Student: The target is a virion structural protein, with this sequence: MSSLKTTIRAGIGYESKKSLDQRDVVDTVTASPDILLGSGTGTGKADIAFCDTRTLAASSSENLDLAGGITDAFGATVNFVKVKAIEIENPAASLSNLTIGASGANAFVGPFADASDGIVLKPGEKVILVSPAGWPVTPATADILKVANSAGGSVDYKIKIVGASA
The starting minibinder is: DDDDDDDDDDDELRRAAQELAAELLEELKEKGISFEFDVEVEPADSDDPDDYQVIIAAFFYDDDTAEQRKAALDVLQRLLEKFREKRQ

Co-folded model of the target and the binder:
């Protein structure tokens, strides 16, 4: 049986080293917060993932149905009951802006306050949104995450979603 | 060794983002809203050595409300705008 282990590392860590006559002094600060999601469906755990590079033509959009409308790398249908992390990147070479969310009808609201809220990512911007308890997905009525491209050109955006099947 | 020449733009951007984040988080704290952000700047995967990628992570804890989510999104967008201003 396969299991999913998820590591989300975002943070500023550093090491600063000063050499003295008879010893080195090192100040090491580990990036925080680190989130490790174990295998499972409860808080702090995940058992399903979606990872893809997706192409949007200029001025087009797509609706990602998180409850059965997307497939993983093996062709299996992915059904999120909860989403625990979302990473979305507009690559630096892109000529267009992306709008994530503002999904409208049947919106997966998740990290947003309502169905009209969204995040604009310009080229070279990436966001990682994390909730270890998870944001609920409701099939048919609250399961749509919209991604929309502006008029600049075609975009190959990168997306990763991790979450729970129950 | 003096390495001001190579990384000045990235270090300045990171410092400015940290200062802005601290200001915005204090504003939210006065409203009783608390969540965490982390900001990183790294070289982009491109042929241009001056390209960089801005990464903002937002961490949402249990029991957040729609007001808290709206405030978190506002902070995230303000941080992105700060980096965009420095690129000009």
Every gain, loss or tie discussed here, like every structure, comes from computation rather than measurement.

What does D51F do in the first trial?

Tutor: It scores below the starting design. The binder's loop residue Asp51 only grazes target Ala92, whereas phenylalanine rests against Ala92 and Pro123. Binder Gln53 loses its packing on target Lys126, which may offset that gain.

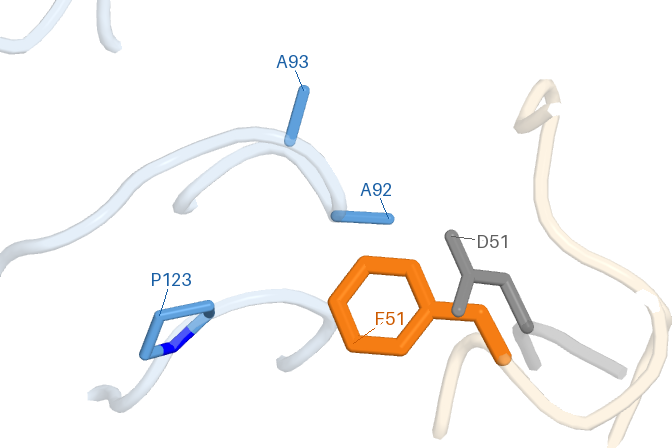
D51F beside target Ala92, Ala93 and Pro123, with the old side chain gray, the new one orange and the target blue. In every panel, a dashed line is a polar contact in that particular model; the discussion ignores those that don't recur across predictions.

Student: What about Y52H, A58G, K70E and Q77I together?

Tutor: The calculation strongly disfavors them and finds no reliable pose. In the starting binder, Ala58 on strand 2 makes backbone hydrogen bonds with target Ile128 and Val130. Glycine might loosen that strand, but the four substitutions cannot be separated.

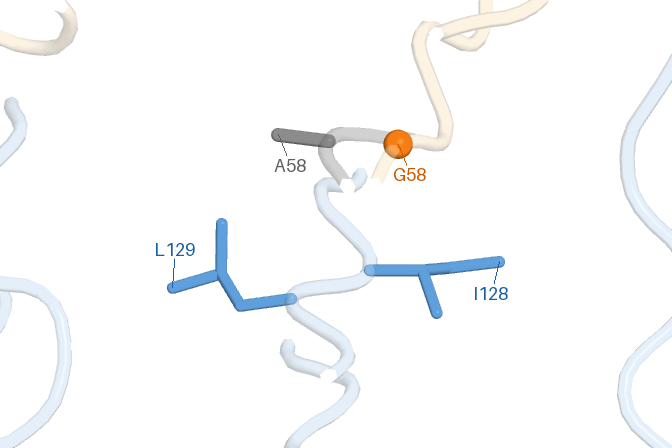
A58G near target Ile128 and Leu129, with the variant overlaid on the earlier pose.

Student: And A66K?

Tutor: It is predicted to boost binding and becomes the current lead. This position on the binder's helix 2 keeps its contact with target Ala113, and lysine reaches far enough to add a salt bridge with Asp114, a likely source of the gain. Binder Asp64 also picks up a hydrogen bond to target Trp135.

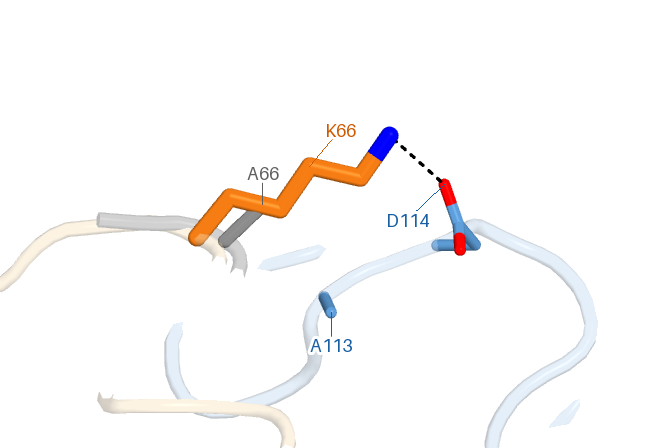
A66K with target Ala113 and Asp114.

Student: How do E40D, D64A and R87A fare?

Tutor: They score below the current lead. Binder Glu40 stops packing on target Gly11 and Ile12 when shortened. The alanines remove hydrogen bonds from position 64 to target Trp135 and from position 87 to the backbone of target Pro123 and Gly124. Any of these losses could matter.

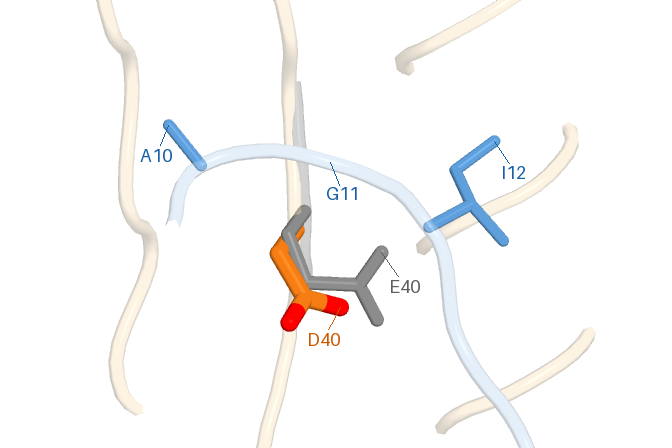
E40D near target Ala10, Gly11 and Ile12.

Student: Suppose the trial combines D38Y, I56V, R69K and K70E.

Tutor: That set is favored by the calculation, and all four carry forward. On the binder's strand 1, Tyr38 keeps aspartate's contacts with target Ala10 and Pro33 and adds packing and a hydrogen bond at Ser32. Binder Val56 retains its backbone pairing and now touches target Val127, while Lys69 preserves arginine's contacts. Glu70 gives up a salt bridge to target Asp114, so the others may be compensating for it.

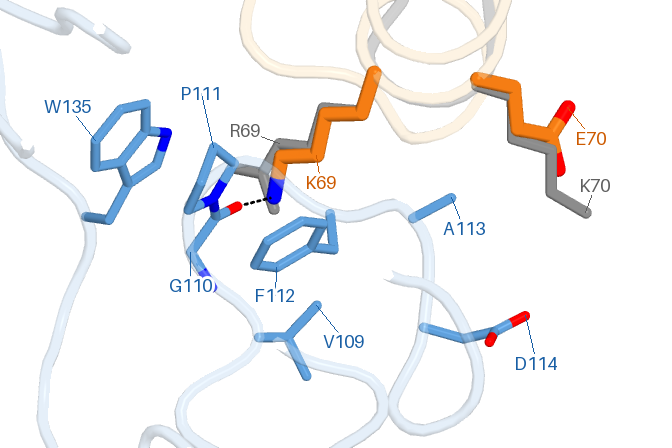
R69K and K70E beside target Val109 through Asp114 and Trp135.

Student: What happens with L80M?

Tutor: It is computed to be unfavorable. On the binder's helix 2, methionine touches target Ile119 and Glu125 just as leucine does, so the contacts leave the drop unexplained.

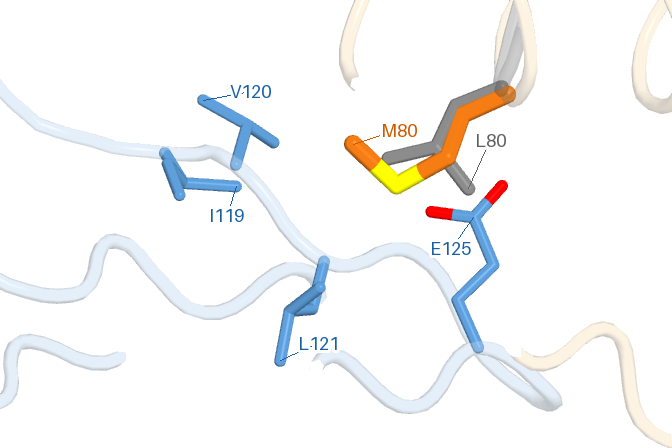
L80M with target Ile119, Val120, Leu121 and Glu125.

Student: And I55V, A57L and R87D?

Tutor: These are predicted to diminish binding sharply. Binder positions 55 and 57 keep their partners on the target strand, Lys126 and Ile128. Aspartate at 87, however, cannot donate arginine's hydrogen bonds to the target backbone. That is a plausible cost, though it is not isolated here.

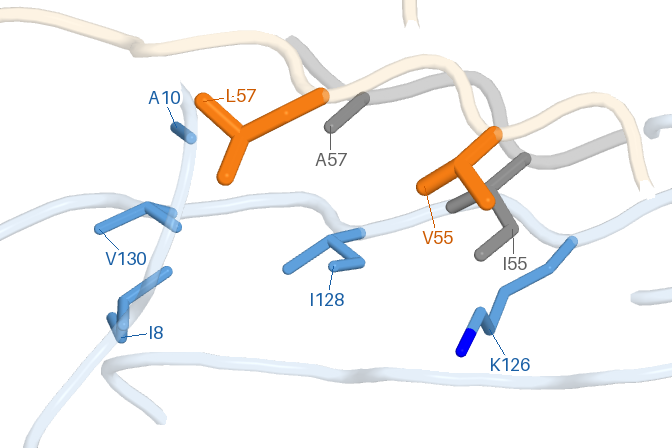
I55V and A57L near target Ile8, Ala10, Lys126, Ile128 and Val130, with the old binder overlaid on the new pose.

Student: What does I55F do alone?

Tutor: It scores far below the current lead. The ring keeps target Lys126 and Ile128 and adds Ala10, but binder Val56, Tyr61 and Asp64 lose their contacts with target Val127, Ile35 and Trp135, respectively. Its bulk may disturb how the paired strands sit.

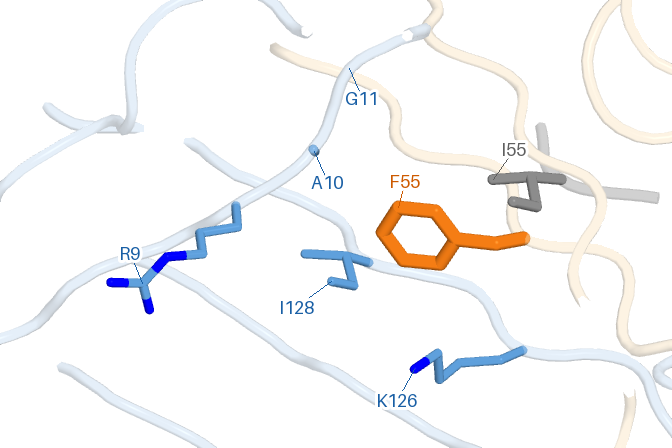
I55F with target Arg9, Ala10, Gly11, Lys126 and Ile128.

Student: How about Y38A, A58V and R84I?

Tutor: The calculation disfavors them heavily. Binder Val58 gains packing on target Leu129, but Ala38 loses target Ser32 and Pro33. On helix 2, Ile84 forfeits arginine's salt bridge with target Glu125 and its hydrogen bond to the Val120 backbone. The losses probably outweigh the new packing.

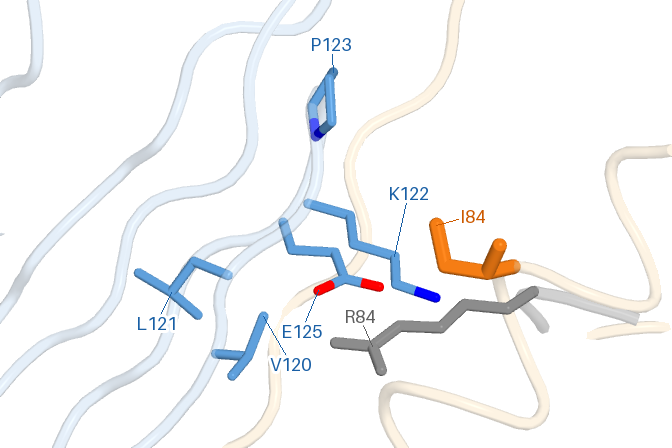
R84I near target Val120 through Pro123 and Glu125.

Student: And F59V?

Tutor: It scores about level with the current lead, which stays. On the binder's strand 2, valine loses target Pro33 but still covers Ile35 and Val130, suggesting that a smaller hydrophobic side chain suffices.

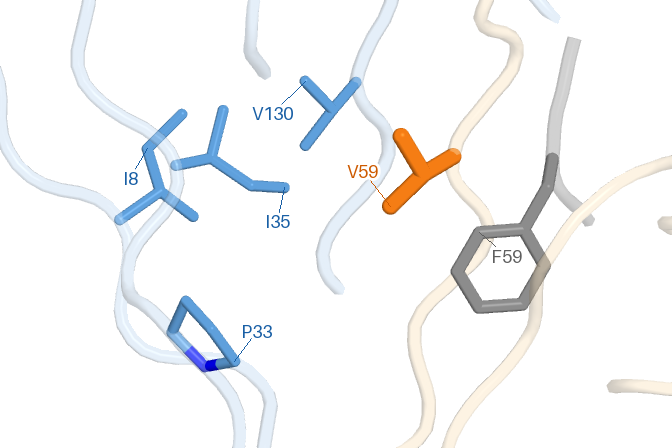
F59V with target Ile8, Pro33, Ile35 and Val130.

Student: What comes of E40L, F59I, Y61W and D64I?

Tutor: They are computed to be highly unfavorable. Binder Leu40 has little target contact, and Ile59 keeps the same partners as valine did. In the binder's loop, Trp61 trades target Ile35 for Pro132, and Ile64 loses the hydrogen bond to target Trp135. The loop may be the trouble, but no single substitution can be blamed.

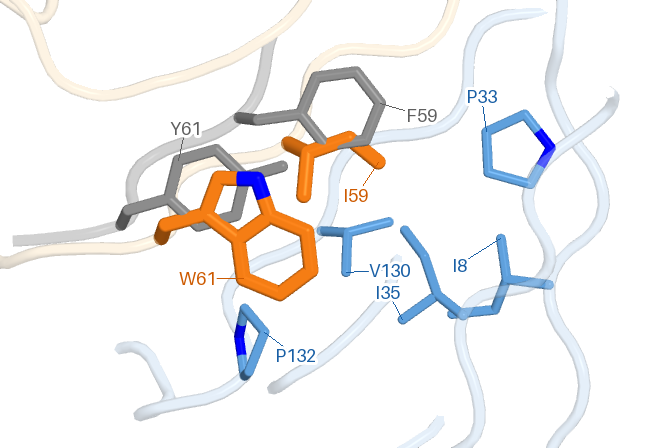
F59I and Y61W near target Ile8, Pro33, Ile35, Val130 and Pro132.

Student: And I55N, A57W, L76W and R84N?

Tutor: That variant falls far below the current lead, with no dependable binding mode to inspect. It puts a polar group and a large ring where the binder meets target Ile128, enlarges Leu76 on helix 2, and removes the arginine that pairs with target Glu125. Each could plausibly contribute.

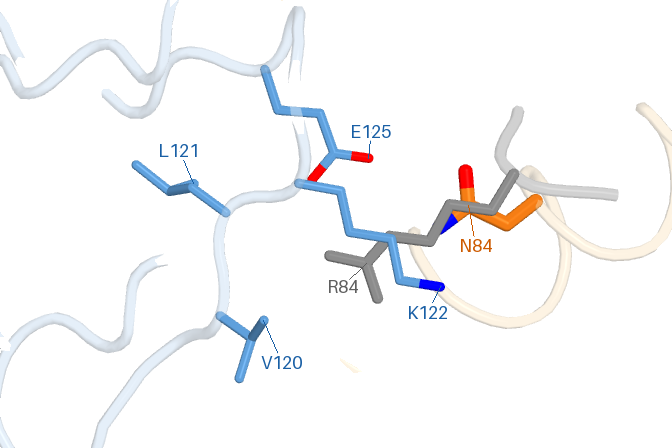
R84N near target Val120, Leu121, Lys122 and Glu125, with the variant overlaid on the earlier pose.

Student: What about Q53L, A58I and E70R?

Tutor: Together they are predicted to boost binding, and they join the current lead. Binder Leu53 exchanges a hydrogen bond to target Glu89 for packing on Glu89 and Gly124. Binder Ile58 keeps its backbone bonds and reaches target Leu129, while Arg70 restores a salt bridge to target Asp114. Valine at 58 also reached Leu129 in a disfavored variant, so that contact is no guarantee.

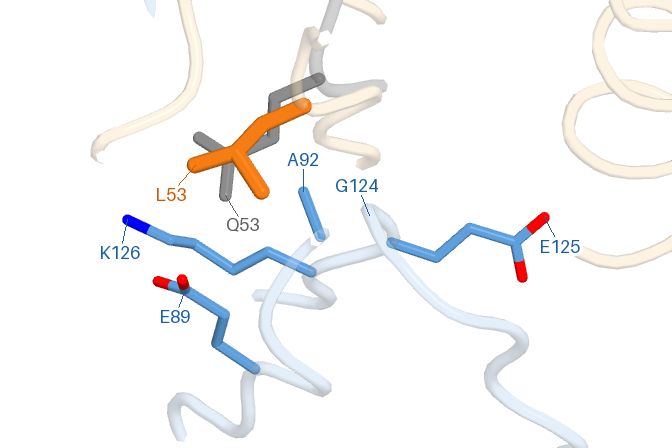
Q53L with target Glu89, Ala92, Gly124, Glu125 and Lys126.

Student: How do V39T, E40D and V54L compare?

Tutor: They are disfavored by the calculation. Binder positions 39 and 40 have little or no target contact either way, and Leu54 keeps valine's backbone bonds to target Gly124 and Lys126. The effect may be indirect, since binder Lys66 loses its salt bridge.

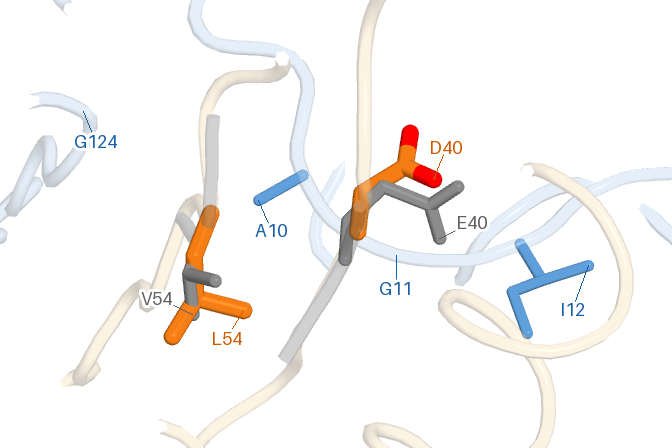
V54L and E40D near target Ala10, Gly11, Ile12 and Gly124.

Student: And E40T, A57F and F60K?

Tutor: Their predicted effect is to diminish binding. Binder Thr40 remains peripheral, but strand 2 appears to slip by one residue: positions 55 and 57 now make the backbone bonds that 54 and 56 made. Binder Lys60 meets target Ile35, Val130 and Pro132, giving up phenylalanine's backbone pairing and its packing on Trp135.

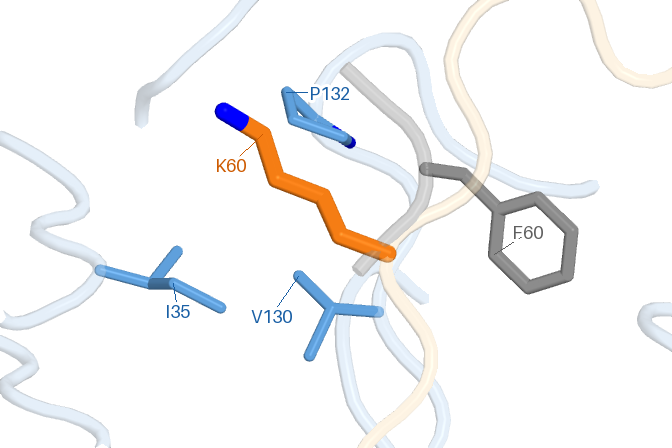
F60K near target Ile35, Val130 and Pro132, with the old binder overlaid on the new pose.

Student: What does Y61W do by itself?

Tutor: It is computed to be roughly neutral and is not kept. The binder's tryptophan holds target Ile35 and adds Pro132 without clear benefit. This suggests that it was not solely responsible for the earlier large drop, although the background differs.

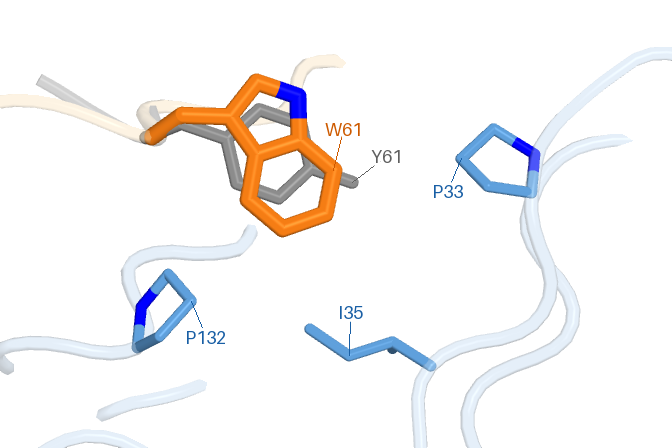
Y61W with target Pro33, Ile35 and Pro132.

Student: And Y38R, D63G and R87S?

Tutor: The trio scores below the current lead. Binder Arg38 moves from target Pro33 to Ala10 and Ser32, and loop position 63 makes no lasting contact either way. Ser87 loses arginine's hydrogen bonds to the backbone of target Pro123 and Gly124.

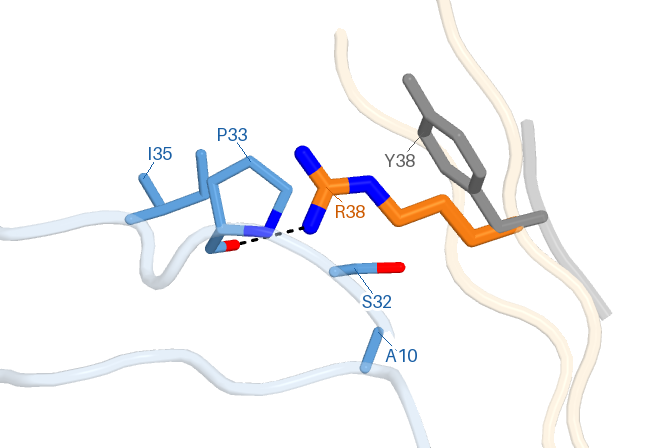
Y38R near target Ala10, Ser32, Pro33 and Ile35.

Student: Which design is best overall?

Tutor: The one completed by Q53L, A58I and E70R. It scores far above the start and has a confidently predicted interface. Relative to the start, it carries D38Y, Q53L, I56V, A58I, A66K, R69K and K70R.

Its sequence is: DDDDDDDDDDDELRRAAQELAAELLEELKEKGISFEFYVEVEPADSDDPDDYLVIVAIFFYDDDTKEQKRAALDVLQRLLEKFREKRQ

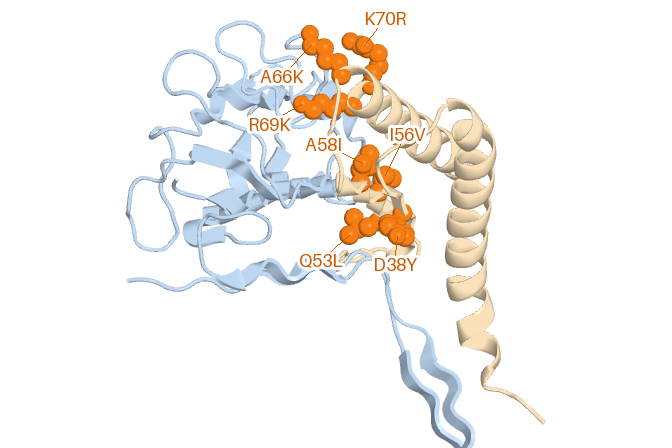
The final complex, with the target pale blue, the binder pale orange and side chains that differ from the start as orange spheres.

Student: What does this target want from a binder?

Tutor: The predictions favor a binder strand that pairs through positions 54, 56, 58 and 60 with the backbone of target Gly124, Lys126, Ile128 and Val130. Its side chains are hydrophobic: isoleucine at 55, an aromatic at 60 against target Trp135, and phenylalanine or valine at 59. Binder Tyr38, Leu53 and Ile58 belong to favored combinations.

Along helix 2, the predictions favor positive charge near target Asp114, most clearly at binder position 66. The best design also has Lys69 bonding to the backbone of target Gly110, leucines at 73, 76 and 80, and arginines at 84 and 87 for target Glu125 and the nearby backbone.

They disfavor phenylalanine at binder positions 51 and 55 and methionine at 80. Every variant replacing binder Asp64, Arg84 or Arg87 also scores lower, though always alongside other substitutions, so keeping those polar contacts is the cautious choice.